# Shaping a Minibinder to a Spiroplasma Acyl Carrier Protein

The surface covered by the binder is a largely helical patch on a putative acyl carrier protein from Spiroplasma. Exposed leucine, methionine and isoleucine side chains lie among charged groups, most of them acidic. The binder is a 90-residue minibinder that meets this patch with its second and third helices.

Target sequence: MNILEEIKKVFHENGIKQNITMDTVFKDLGIDSLDLMDLVIIAEKKLNVRIPDDKLMDINKVSDLVAIIEELKK

Starting binder sequence: SKGEEMLAAGGLTPEGAYEMRRYLRSLVHELESLLRQAESPEVPKYREYLAEVRKNIFSFSAEELAFNIDKTEAGVKKMQEKVAAQKAAQ

Co-folded model of the target and the binder:
Amino acid sequence: MNILEEIKKVFHENGIKQNITMDTVFKDLGIDSLDLMDLVIIAEKKLNVRIPDDKLMDINKVSDLVAIIEELKK
Amino acid sequence: SKGEEMLAAGGLTPEGAYEMRRYLRSLVHELESLLRQAESPEVPKYREYLAEVRKNIFSFSAEELAFNIDKTEAGVKKMQEKVAAQKAAQ
């Protein structure tokens, strides 16, 4: 499973037009914290994971989210 | 109150805190929907408050989540009444 590709699909399907890479900072996408939370929840459902609340606060860029999901999928 | 109940029911655990955060998110969306319908002088004040909630939803402590759940829920109830009264007058 390619976690980055699945995240890209979720974000693009929900209105994000920008190119998304491992280096993308969520703040630079022009979305606020609630918008990010909405997208994370959609990704959780698609990938069948539940991100712990304490990890949620650490998400700043796409690579942070990918790393968390990869760890949860082990 | 719902916020206090959720806090007492496990809001200080990671699982409980995440459930409170998700619930607050749903209340924010509901209140925003009502604010698009309501013809009330209070609408700008609620929008300003919700902008603060949106900005800080990841950083709120469990106690702050409980407070904002209660406050946002009160706003939902108030705007539901306004919208219902508007529809009844049509």

All structures here are computed, and all effects on binding are estimates untested by experiment. Each mutant is made from and compared with the incumbent, the best design so far. Substitutions always refer to the binder.

## 1. M79F

With M79F, the complex is predicted to form about as readily as before. Position 79 lies in helix 4, where neither methionine nor phenylalanine keeps a steady contact with the target. The aromatic ring offers no evident advantage, and the starting design remains the incumbent.

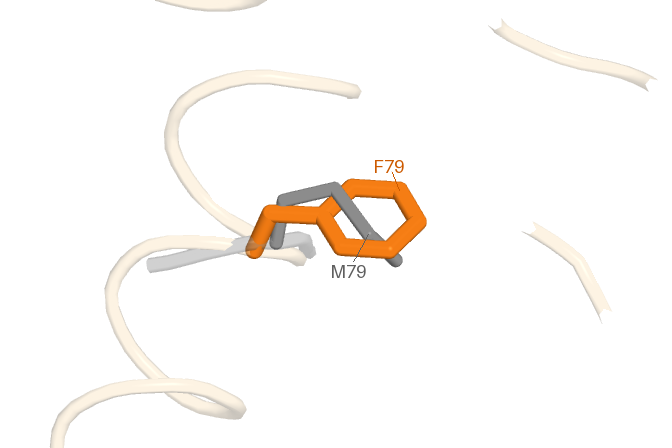
M79F has no target residue near enough to draw; close-ups show old side chains in gray, new ones in orange and target residues in blue. In every panel, a dashed line is a polar contact in that particular model; some don't hold up in repeat predictions, and the text doesn't count them.

## 2. Y18E, R54K and F58E

The prediction for Y18E, R54K and F58E together is a large loss of binding. In the incumbent, Y18 of helix 2 lies against target M37, E44, R50, D53 and L56 and hydrogen-bonds to E44. In helix 3, R54 forms salt bridges with target D32 and D35, while F58 covers target S33, L36, M37 and L56.

The mutant has no reliable bound model. Lysine preserves the positive charge, but replacing aromatic rings with carboxylates probably suits this oily, acidic surface poorly.

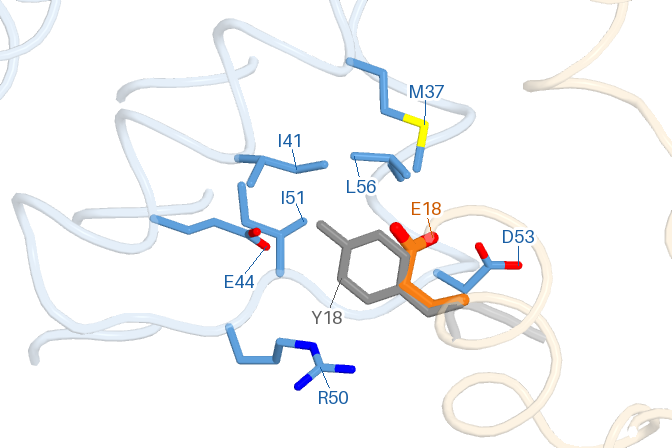
Y18E, overlaid on the earlier pose, is shown with target M37, E44, R50, D53 and L56.

## 3. P14A, R21W and F58S

P14A, R21W and F58S appear to impair modeled binding severely. Binder P14 only grazes target D53, whereas R21, also in helix 2, forms a salt bridge with it and leans on target M37. Tryptophan cannot supply that charge, and serine offers little of the nonpolar surface of F58. Either could matter, but the mutant's placement is too uncertain to tell.

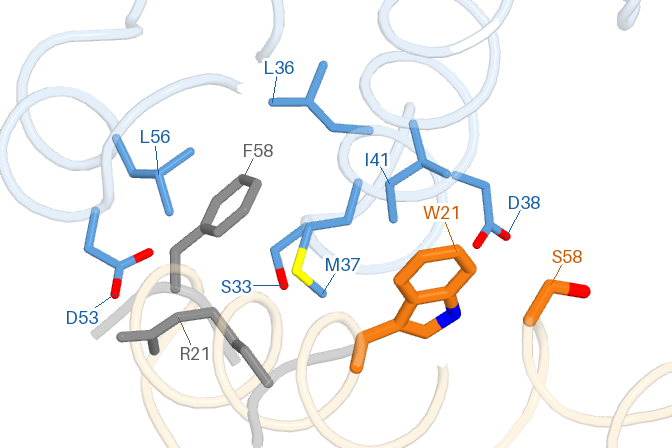
R21W and F58S are shown with target S33, L36, M37, D53 and L56.

## 4. R22A

R22A is predicted to reduce affinity. From helix 2, R22 extends along target M37 and I41 to a salt bridge with E44, although it also approaches the like charges of target K45 and R50. Alanine leaves no dependable pose. The arginine's contacts therefore seem worth more than any repulsion it incurs, and it stays.

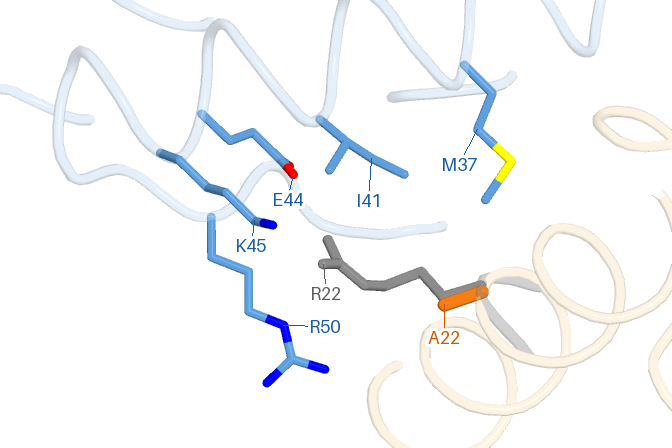
R22A is shown with target M37, I41, E44, K45 and R50.

## 5. V28S and F58V

With V28S and F58V, the complex is predicted to form much more readily. Serine at position 28, in helix 2, only brushes target L34, against which valine rested. V58 keeps target S33 and L56, gives up L36 and M37, and reaches M57. Elsewhere, binder Y18 loses its packing against target E44 and L56, and binder R22 is no longer close to target K45.

Since contacts are lost as well as gained, the benefit may reflect a better fit of helix 3. Both substitutions pass into the new incumbent.

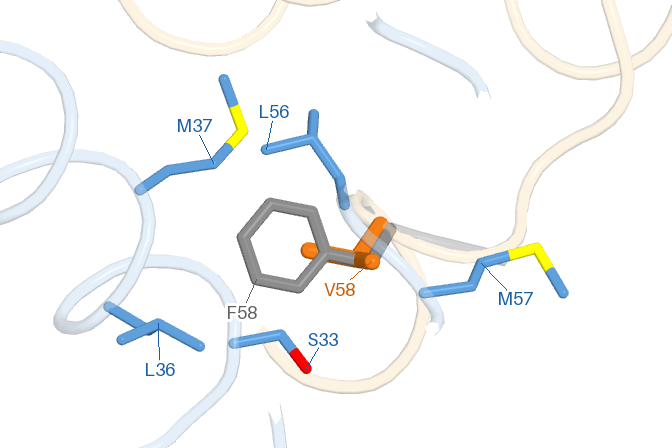
F58V is shown with target S33, L36, M37, L56 and M57.

## 6. S28V

The predicted effect of S28V is a gain in binding. Restoring valine turns a glancing contact with target L34 back into close packing, as suits a nonpolar side chain beside an exposed leucine.

This mutant becomes the incumbent. It differs from the start only by F58V, so that substitution accounts for the earlier improvement, which came despite the serine.

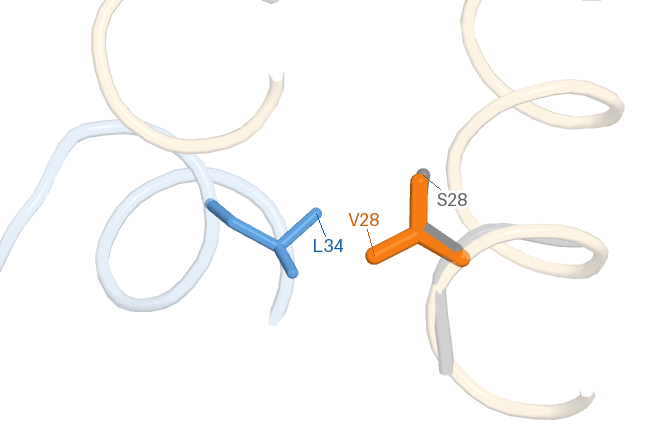
S28V is shown with target L34.

## 7. R22L and R25K

R22L with R25K appears to weaken modeled binding greatly. L22 still touches target M37 and I41 but cannot form the salt bridge to E44. One turn along the helix, K25 preserves the arginine's salt bridge to target D38 and its contacts with L34 and M37, yet loses I41. Binder I57 also parts from target M37.

Keeping only some of each arginine's interactions seems insufficient, though the cost cannot be divided between the substitutions.

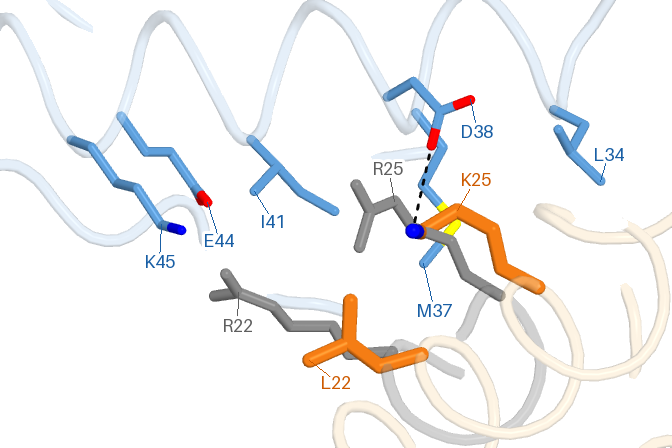
R22L and R25K are shown with target L34, M37, D38, I41 and E44.

## 8. Y18E and G75L

Y18E with G75L is predicted to be strongly affinity-reducing, and no trustworthy pose emerges. The incumbent's Y18 hydrogen-bonds to target E44 and rests against R50 and D53. Glutamate would bring negative charge near those acidic residues. G75 has no steady target contact, but a leucine there could disturb helix 4, so the loss cannot be assigned to Y18E alone.

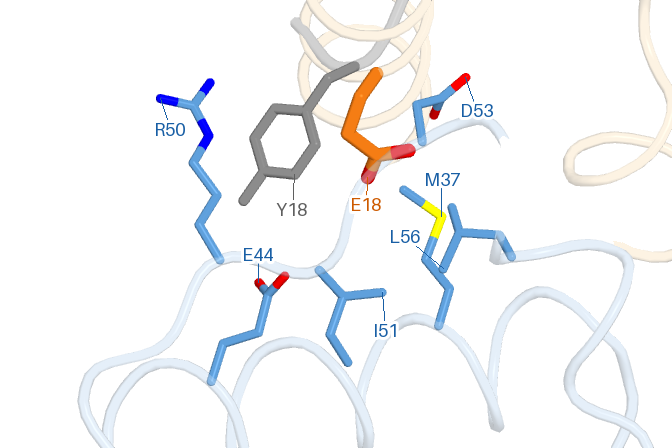
Y18E is overlaid on the earlier pose beside target E44, R50 and D53.

## 9. E19T and V28N

With E19T and V28N, the complex is expected to form far less readily. Binder E19, in helix 2, pairs with R50 in a target loop, and threonine lacks the charge to do so. Asparagine puts a polar amide where V28 meets target L34. Both are plausible liabilities, although the new contacts cannot be modeled with confidence.

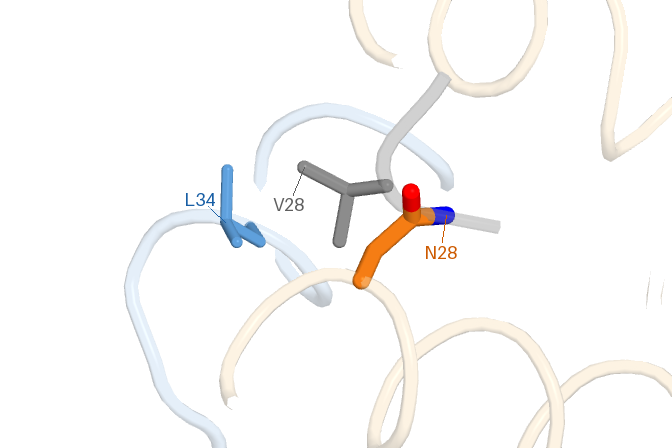
V28N is shown with target L34.

## 10. R21Y and I57S

The prediction for R21Y and I57S is a large loss of binding, with no well-defined complex. Tyrosine cannot reproduce the salt bridge from R21 to target D53. I57, in helix 3, normally lies against target S33, L34 and M37, and a small, polar serine would probably leave this area poorly covered.

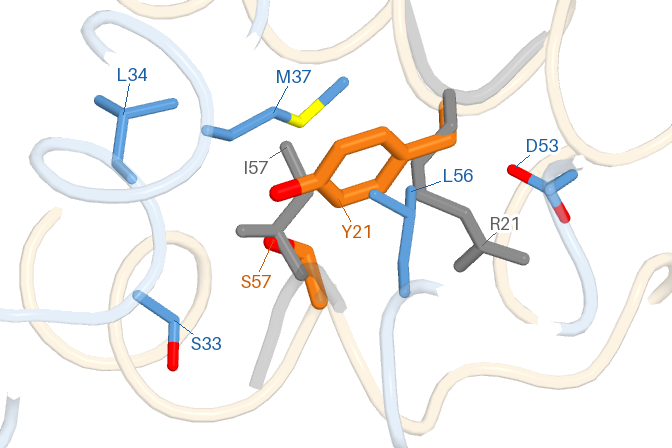
R21Y and I57S, overlaid on the earlier pose, are shown with target S33, L34, M37 and D53.

## 11. R25I and R54V

R25I and R54V appear to impair modeled binding drastically. R25 pairs with target D38, while R54 pairs with target D32 and D35 and makes a backbone hydrogen bond to L34. The mutant cannot be placed reliably. Its short hydrocarbon side chains might still touch the nonpolar ridge, but would leave these aspartates without their charged partners.

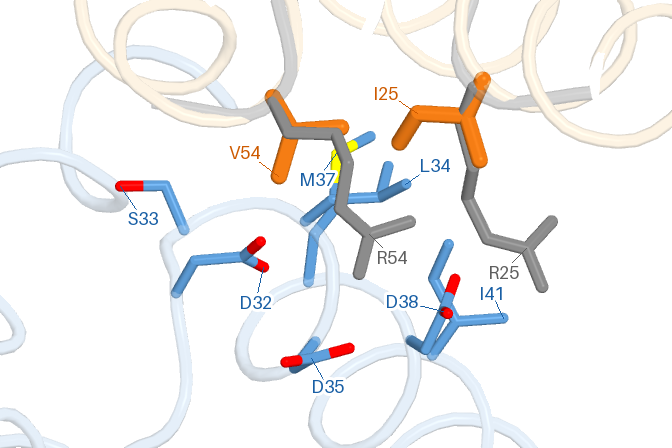
R25I and R54V are overlaid on the earlier pose near target D32, L34, D35, M37, D38 and I41.

## 12. V58I, N68W and K71I

V58I, N68W and K71I together are predicted to enhance affinity. In the incumbent, V58 rests steadily on target S33 and L56. Isoleucine, longer by one carbon, also engages L36, M37 and M57, and binder R54 gains a backbone hydrogen bond to target S33.

Positions 68 and 71, in helix 4, have no steady target contact before or after. Fuller packing at position 58 is thus the likeliest explanation, though indirect effects from helix 4 remain possible. All three substitutions enter the new incumbent.

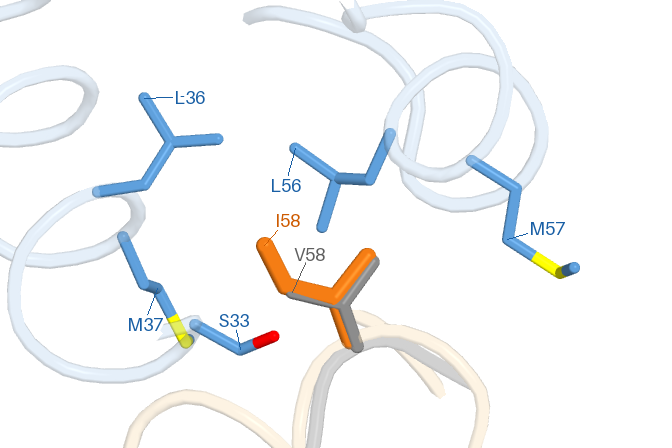
V58I is shown with target S33, L36, M37, L56 and M57.

## 13. E15K, A17V and R25H

With E15K, A17V and R25H, all in helix 2, the complex is predicted to form much less readily. K15 loses the glutamate's faint contact with target R50, while V17 presses against target D53, which alanine only skimmed. H25 keeps target M37 and I41 but loses L34, and a hydrogen bond replaces the salt bridge to D38.

Histidine is shorter than arginine and mostly neutral, which may explain part of the loss. A nonpolar group crowding D53 could also contribute.

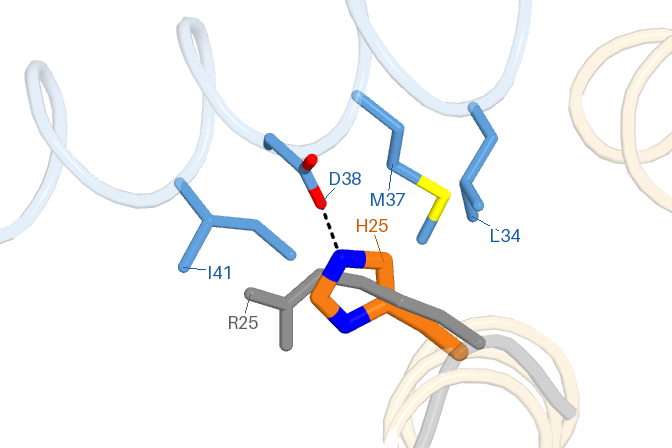
R25H is shown with target L34, M37, D38 and I41.

## 14. I58D

The predicted effect of I58D is a large loss of binding, and no credible pose remains. Aspartate would set a carboxylate among target L36, M37, L56 and M57, shedding water with no positive partner to compensate. This single substitution supports the inference that position 58 needs a nonpolar side chain.

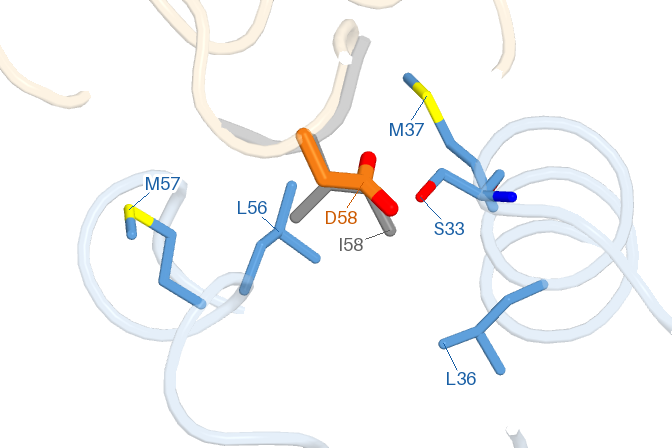
I58D, overlaid on the earlier pose, is shown with target S33, L36, M37, L56 and M57.

## 15. R25H and V28L

R25H with V28L appears to weaken modeled binding. Histidine again trades the salt bridge to target D38 for a hydrogen bond and loses L34. L28, although larger than valine, makes only marginal contact with L34, suggesting that shape matters here as well as hydrophobicity. Binder Y18 also loses its packing against target D53.

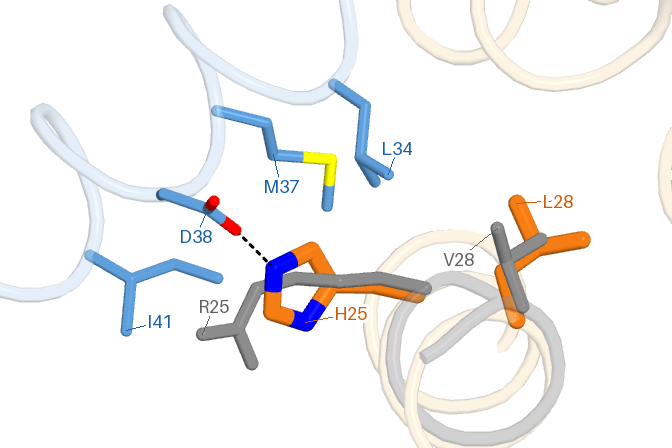
R25H and V28L are shown with target L34, M37, D38 and I41.

## 16. K2R and R22V

K2R with R22V is predicted to reduce affinity. Position 2, in helix 1, makes no steady target contact with either side chain. The incumbent's R22 lies along target I41 and pairs with E44, whereas valine merely skims M37 and I41. The salt bridge from binder E19 to target R50 disappears too. R22V is the likelier cause, in keeping with the R22A result.

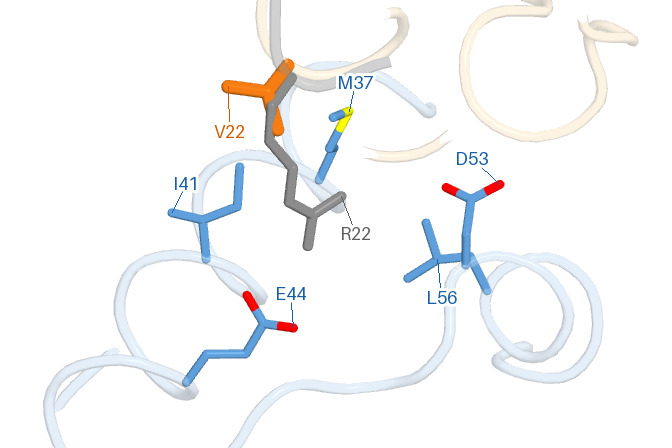
R22V is shown with target M37, I41 and E44.

## 17. A17T and R25Y

With A17T and R25Y, the complex is expected to form less readily. T17 sits more closely against target D53 than alanine does. Y25 preserves the contacts with target L34, M37 and I41, and both touches and hydrogen-bonds to D38, but the salt bridge is gone. Packing seems not to make up for the missing charge, although T17 may share responsibility.

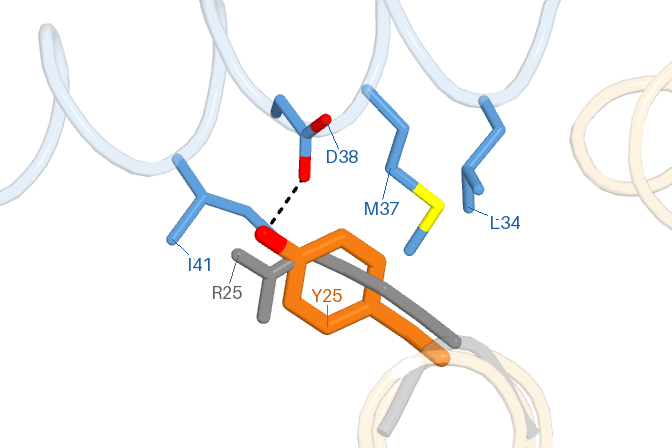
R25Y is shown with target L34, M37, D38 and I41.

## What the target asks of a binder

The best design overall is mutant 12, which differs from the start by F58I, N68W and K71I. It is predicted to bind far better than the starting design, through a confidently modeled interface.

Final binder sequence: SKGEEMLAAGGLTPEGAYEMRRYLRSLVHELESLLRQAESPEVPKYREYLAEVRKNIISFSAEELAFWIDITEAGVKKMQEKVAAQKAAQ

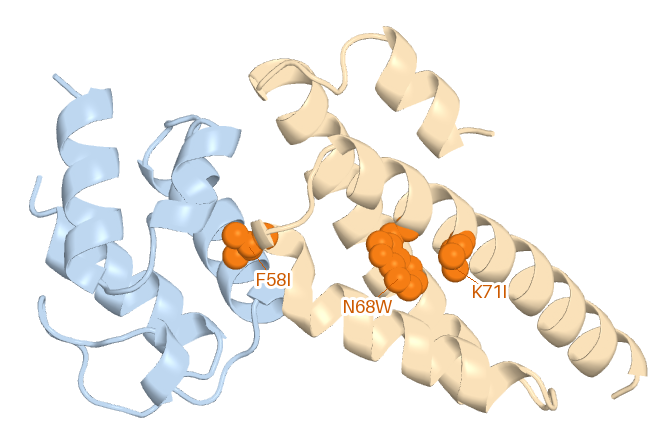
The final complex shows the target in pale blue, the binder in pale orange and side chains that differ from the start as orange spheres.

The predictions favor a branched, nonpolar side chain at binder position 58, facing target L36, M37, L56 and M57. Valine outperforms phenylalanine, and isoleucine appears in the best design. They also favor valine at position 28 against target L34, with I57 covering L34 and M37.

Around these contacts, the favored designs keep binder arginines paired with target acids: R21 with D53, R22 with E44, R25 with D38, and R54 with D32 and D35. Arginine probably suits this surface because its long stem crosses nonpolar residues while its tip reaches a carboxylate. Of these, only R22 is tested alone. Binder Y18 rests against target R50 and D53, E19 pairs with R50, and H29 hydrogen-bonds to D38. In helix 3, K55 makes a backbone hydrogen bond to target S33, and S59 touches target M57.

The predictions argue against negative charge at position 58, serine at position 28 and truncation of R22. Less directly, they disfavor glutamate at position 18, small polar residues at position 57 and replacement of the other interface arginines, even where the new side chain keeps much of the packing.